# Tuning a nanobody against GrpB

The target is the GrpB protein from Bacillales.

Target sequence: MNILRKGEVCSYNEKWALLFTEEAEKLNLILRNEIVCIYHIGSTSFPGLKAKPIIDIMAVVKVINIVDKYNIKMQEIGYEPKGENGIFGRRYFQKGGDHRTHHVHINQIGSYEIKRHLAFRDYLRL

Starting nanobody, numbered sequentially along the chain: QVQLQESGGGLVQPGGSLRLSCAASGSISSLYHMGWYRQDPGKGRELVALIYRDGRLSYAGSVKGRFTISRDNAKNTVYLEMSSLKPEDTAVYYCNAVEIIDGIILVNFWGQGTQVTVSS

The two are predicted to dock like this:
Amino acid sequence: MNILRKGEVCSYNEKWALLFTEEAEKLNLILRNEIVCIYHIGSTSFPGLKAKPIIDIMAVVKVINIVDKYNIKMQEIGYEPKGENGIFGRRYFQKGGDHRTHHVHINQIGSYEIKRHLAFRDYLRL
Amino acid sequence: QVQLQESGGGLVQPGGSLRLSCAASGSISSLYHMGWYRQDPGKGRELVALIYRDGRLSYAGSVKGRFTISRDNAKNTVYLEMSSLKPEDTAVYYCNAVEIIDGIILVNFWGQGTQVTVSS
């Protein structure tokens, strides 16, 4: 795994799509039928774009409050649950401590946060 | 979009066997994995077994040694062979498929479920 120093922007790493795939499956298995879909977001989701080497993930779930029942399972795969972390109705998780590798944003279907993340992603893919 | 249809559920005595089938509306050879979940009344769905595109298998501990997942890519069908069935295996069994598109999106597909009832 090509983990660089925290905060450093680097050239696009083709392994970032594989890293997303592996992590998304882990999340899908933990949250089971609560997951509607999982998106690779942020700069590492755009081939050819320089980015901090952190895999940003947005999971869309049916009922956000049910996510809290899985905090222990999330911790077992290395995530620190951060609750809403400043955004009402979201659940936020981070992995890697000071050498961050992943951020996970979990939003309930219909949330404005989903629209915001996808609109930004779609803009950058033009 | 993949549509999934389960069949093969039913009523069986403890110690009996059943074979569940999950027929897909399209090719299953490119899906990331397929599998079976089950749900007791009033509880969440629990993973039973997975079969990955590369042939790897995974089983829940409670069914390991008693259940076997397999697939037939030519028939676009996944199977769950269940043996030594116990009353605690009673549940609605759901087929699931997962597709991952270009490292960007993970998508779930679910069947409508088939009832398995194990009782004397």

All structures and binding effects described here are computed predictions, not measurements.

## 1. Leu50 to Phe, Ile104 to Thr, Leu106 to Ile

In the starting nanobody, the first template, Leu50 in CDR2 touches the target's Leu29. In CDR3, Ile104 pairs its backbone with the target's His40, while Leu106 pairs with Ile38 and packs against Ala24, Asn28 and Ile38. Together, the changes are expected to reduce affinity sharply. No reliable pose emerges, and no single change can be blamed.

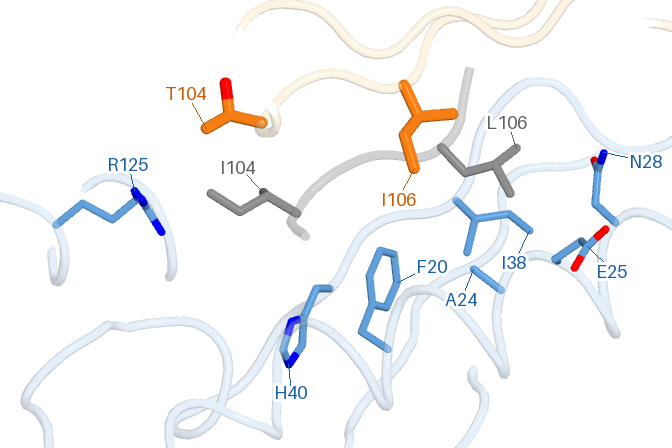
Leu106 to Ile and Ile104 to Thr, overlaid on the template's pose near target Ile38 and His40, with old side chains gray, new ones orange and target residues blue. These views use one predicted model apiece and draw its polar contacts as dashes; some don't hold up in repeat predictions, and the text doesn't count them.

## 2. Asn108 to Tyr

Asn108 in CDR3 hydrogen-bonds to the target's Asn28. With tyrosine, the modelled interface deteriorates severely and the pose becomes uncertain. The large ring probably cannot fit where the compact amide does.

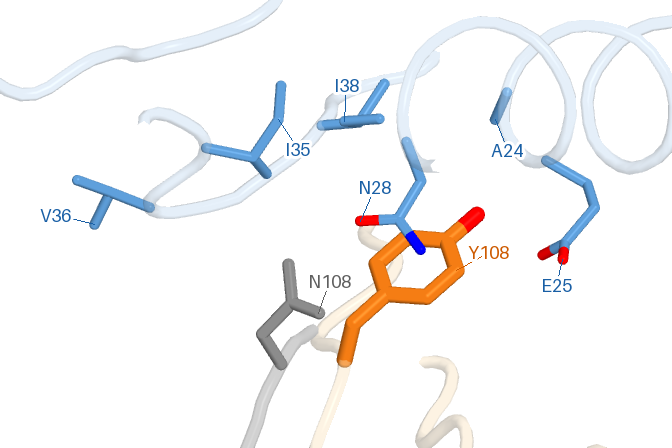
Asn108 to Tyr beside target Asn28, Ile35 and Val36.

## 3. Tyr52 to Phe

Tyr52 in CDR2 both hydrogen-bonds to and lies against the target's Glu25. Predicted affinity falls steeply, with no dependable pose. Phenylalanine lacks only the hydroxyl, which suggests that the carboxylate needs a donor here.

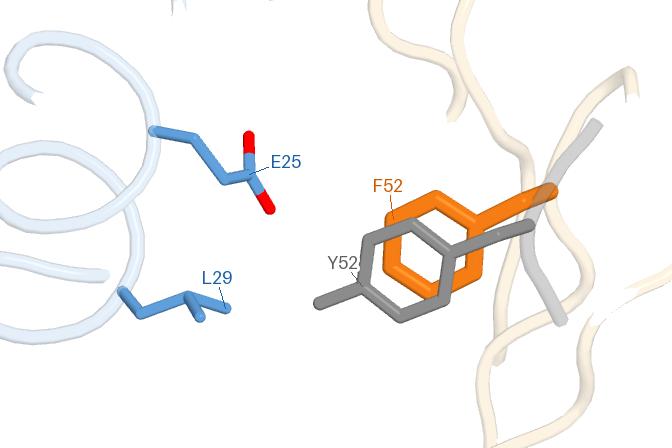
Tyr52 to Phe beside target Glu25 and Leu29.

## 4. Ile104 to Leu

Ile104 holds the target's His40 through its backbone. Leucine is expected to enhance affinity, and this candidate becomes the template. The backbone bond is the same, so the contacts do not explain the gain.

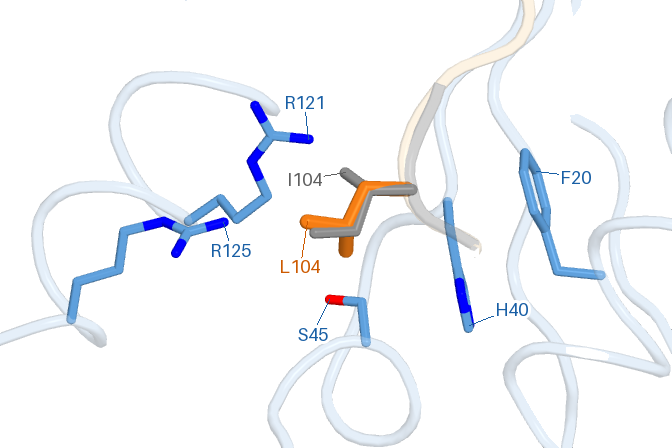
Ile104 to Leu near target Phe20, His40 and Arg125.

## 5. Leu106 to Met

Leu106 sits between the target's helix (Ala24, Asn28) and strand (Ile38). The modelled interface deteriorates with methionine, so leucine stays. Methionine keeps every contact and also reaches target Glu25, but its flexible chain may fill the space less snugly.

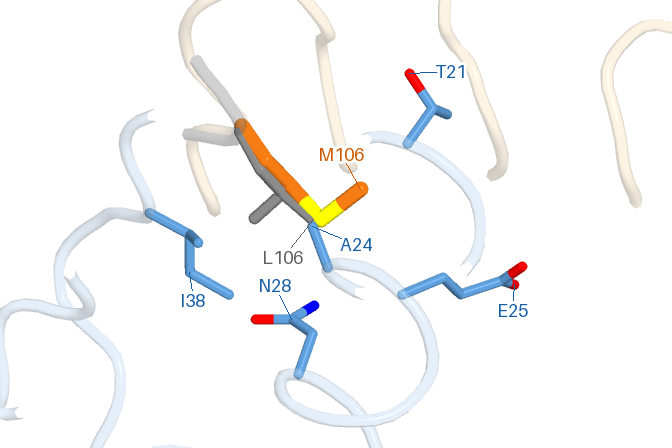
Leu106 to Met among target Ala24, Glu25, Asn28 and Ile38.

## 6. Tyr52 to His

Tyr52 offers the target's Glu25 both a donor and a ring. Histidine is expected to reduce affinity and is not kept. It preserves the hydrogen bond but loses the packing. Since phenylalanine fares worse still, the bond seems to matter most, with tyrosine's larger ring adding to it.

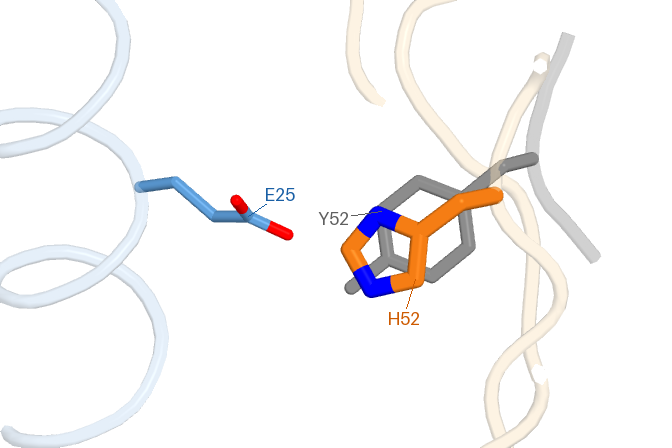
Tyr52 to His beside target Glu25.

## 7. Gly103 to Thr

Gly103 in CDR3 makes a backbone hydrogen bond to the target's His40. Threonine brings a large drop in predicted affinity. That bond disappears and the new residue only grazes target Ala17, Phe20, Thr21 and His40, although the binder's Leu104 now packs against His40. The loop may need a backbone shape that glycine adopts most easily.

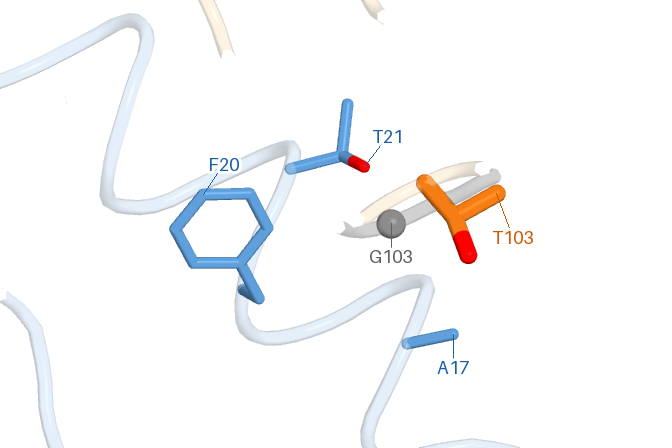
Gly103 to Thr near target Ala17, Phe20 and Thr21.

## 8. Leu106 to Val

Leu106 reaches the target's Ala24, Asn28 and Ile38. With valine, the modelled interface deteriorates badly and no trustworthy pose remains. Valine is hydrophobic but probably too short to span the gap.

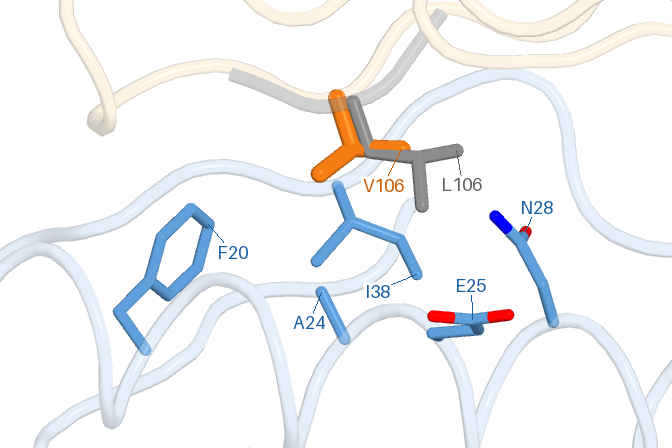
Leu106 to Val near target Ala24, Asn28 and Ile38.

## 9. Leu50 to Glu, Val98 to Thr, Leu106 to Arg

In this template, Leu50 just brushes the target's Leu29 and Val98 in CDR3 brushes Asn28, while Leu106 packs between helix and strand. The candidate is expected to reduce affinity greatly and has no clear pose. Putting charges against nonpolar surfaces is a plausible cause, but the three effects cannot be separated.

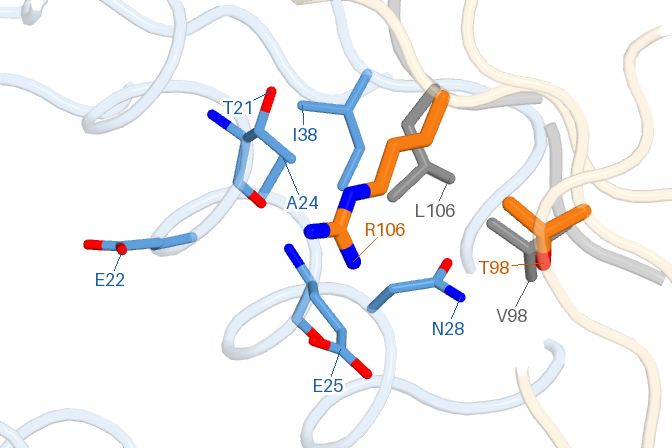
Leu106 to Arg and Val98 to Thr, overlaid on the template's pose near target Glu25, Asn28 and Ile38.

## 10. Gly103 to Leu

Gly103 meets the target's His40 using backbone alone. The modelled interface deteriorates drastically with leucine, leaving the pose unresolved. As with threonine, a side chain may crowd the target or distort the loop.

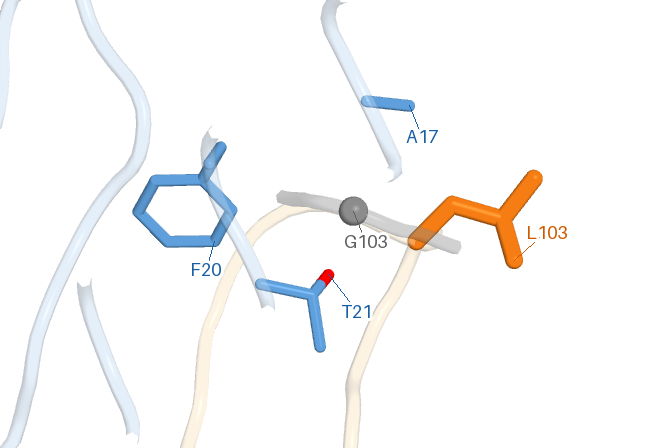
Gly103 to Leu near target Ala17, Phe20 and Thr21.

## 11. Ile105 to Ser

Ile105 in CDR3 rests on the target's Tyr39. Predicted affinity is essentially unchanged, and the template stays. Serine still touches Tyr39, and the binder's Leu104 gains a backbone hydrogen bond to target Arg121. However, His33 in CDR1 loses its hydrogen bond to target Glu25, and framework Arg45 nears the like-charged target Lys62. These shifts may cancel out.

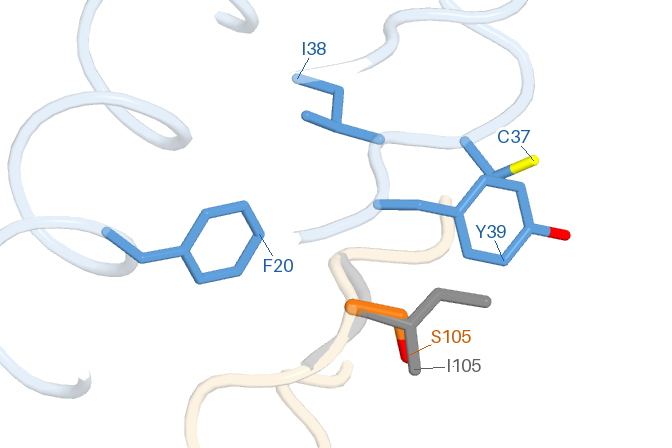
Ile105 to Ser near target Cys37 and Tyr39.

## 12. Tyr32 to His, Gly103 to Arg, Leu106 to Gly

Tyr32 in CDR1 packs against the target's Thr21 and Glu25 and hydrogen-bonds to the latter. Gly103 bonds to target His40, and Leu106 contacts Ala24, Asn28 and Ile38. Predicted affinity plunges, and the nanobody cannot be placed reliably. Positions 103 and 106 are each sensitive alone, so this says little about Tyr32.

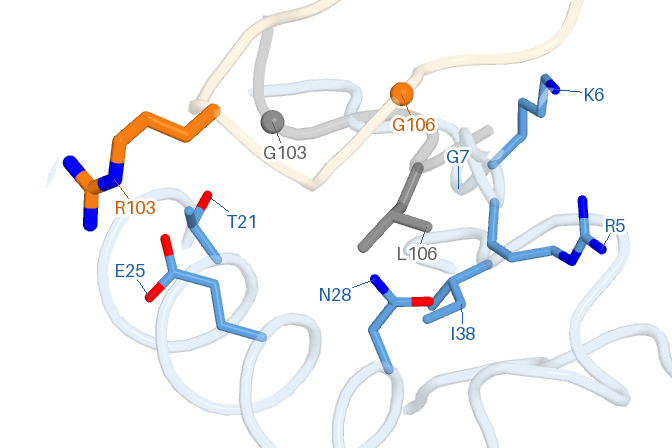
Leu106 to Gly and Gly103 to Arg, shown with target Thr21, Glu25, Asn28 and Ile38.

## 13. Leu106 to Asp

Leu106 covers the target's nonpolar Ala24 and Ile38. Aspartate is expected to reduce affinity severely and gives no credible pose. Burying a carboxylate there, close to target Glu25, is probably costly.

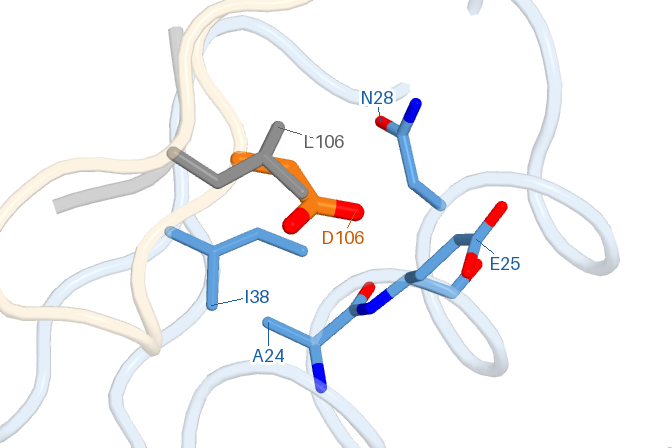
Leu106 to Asp, overlaid on the template's pose near target Ala24, Glu25 and Ile38.

## 14. Ser58 to Leu, Leu104 to Thr, Ile105 to Leu

Ser58 in CDR2 has no lasting contact with the target, Leu104 pairs with the target's His40, and Ile105 touches Tyr39. The modelled interface improves, and all three changes enter the template.

Thr104 keeps the backbone bond and adds packing on His40, while Leu105 touches both Cys37 and Tyr39. Leu58 still makes no steady contact, and Gly103 loses its bond to His40. A closer fit along the target strand may explain the gain, helped by threonine's liking for strand conformations, though no one change can take the credit.

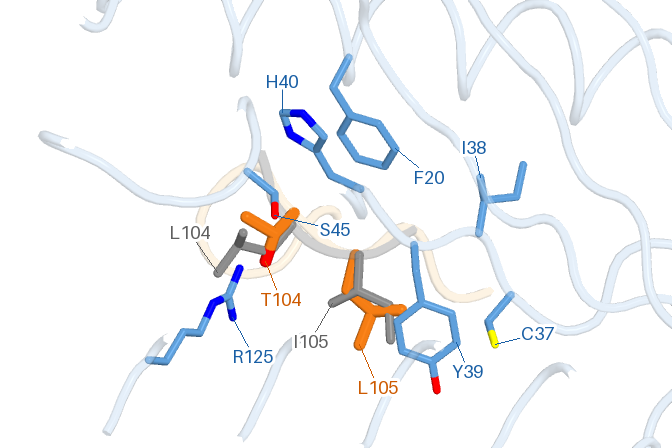
Leu104 to Thr and Ile105 to Leu along target Cys37, Tyr39 and His40.

## 15. Leu106 to Ala

Leu106 still bridges the target's Ala24, Asn28 and Ile38. With alanine, the modelled interface deteriorates heavily and lacks a reliable pose. Backbone pairing remains chemically possible, so the missing side-chain packing is the likely cause.

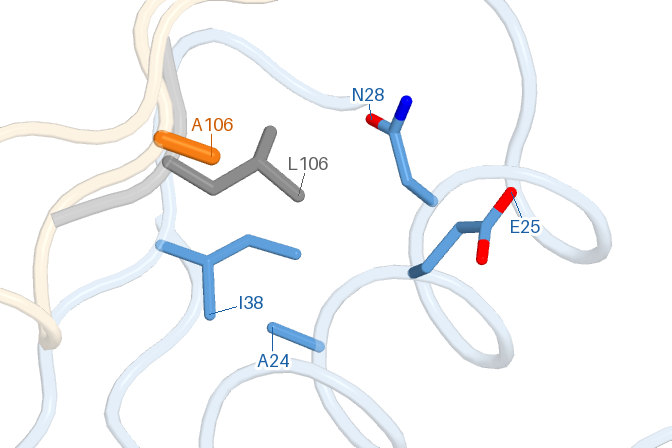
Leu106 to Ala, overlaid on the template's pose near target Ala24, Asn28 and Ile38.

## 16. His33 to Tyr

His33 in CDR1 now lies against the target's Glu25 without a hydrogen bond. Tyrosine is expected to enhance affinity and is carried forward. It trades that contact for a hydrogen bond to target Asn28, probably because its longer side chain reaches the next helical turn.

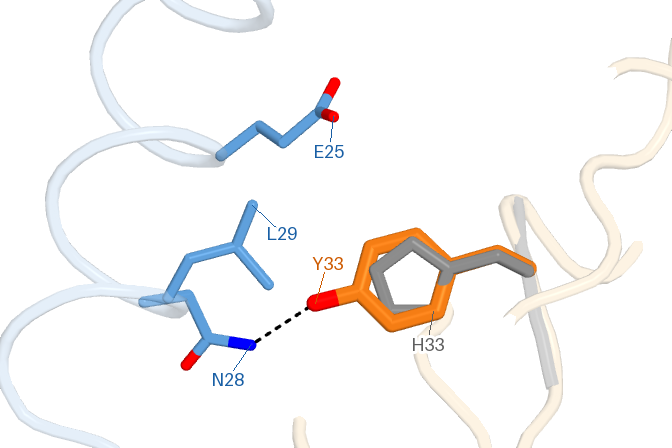
His33 to Tyr near target Glu25, Asn28 and Leu29.

## 17. Leu105 to Ile

Leu105 touches the target's Cys37 and Tyr39. Restoring isoleucine leaves predicted affinity about level, so leucine stays. Ile105 exchanges Cys37 for target Arg121, to which the binder's Thr104 also hydrogen-bonds. Position 105 appears tolerant, and its leucine is unlikely to explain the gain in candidate 14 by itself.

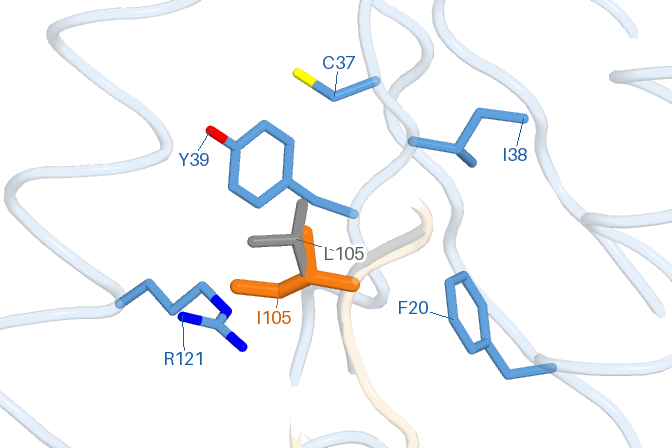
Leu105 to Ile near target Cys37, Tyr39 and Arg121.

## The resulting design

The best design is candidate 16: QVQLQESGGGLVQPGGSLRLSCAASGSISSLYYMGWYRQDPGKGRELVALIYRDGRLLYAGSVKGRFTISRDNAKNTVYLEMSSLKPEDTAVYYCNAVEIIDGTLLVNFWGQGTQVTVSS

It carries Tyr33, Leu58, Thr104 and Leu105. Its pose is modelled with confidence, and its predicted affinity is far above that of the start.

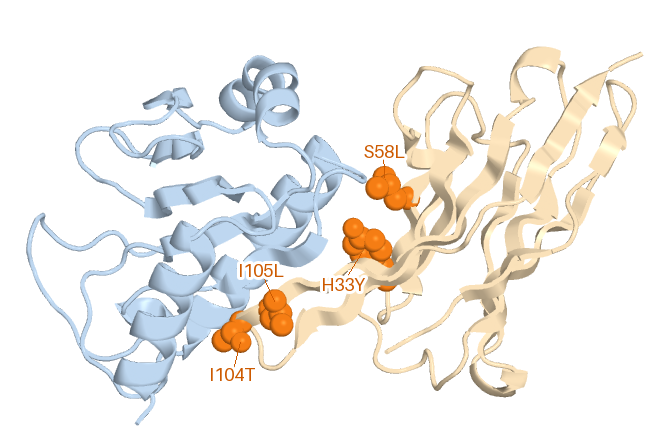
The final complex, with the target pale blue, the binder pale orange and the changed side chains as orange spheres.

## What this target wants from a binder

The predictions favor a CDR3 that pairs with the target's strand, with the backbones of binder Thr104, Leu106 and Asn108 bonding to target His40, Ile38 and Val36. Position 106 prefers leucine: methionine is weaker in the models, and small or acidic residues are far weaker. Position 108 suits asparagine, which also bonds to target Asn28 and Ile35, and rejects tyrosine. Position 103 favors glycine even though its hydrogen bond can be spared. Positions 104 and 105 allow more freedom, with leucine or threonine at the first and leucine, isoleucine or serine at the second.

Along the target's helix, the predictions favor tyrosines that donate hydrogen bonds: binder Tyr32 and Tyr52 to Glu25, and Tyr33 to Asn28. Binder Ile100 packs against target Thr21, and framework Arg45 and Trp110 against the loop at Asn33, though these three are never varied.

The changes to avoid, by these predictions, are removing the donor at 52, adding a side chain at 103, shrinking or charging 106, and placing a bulky ring at 108.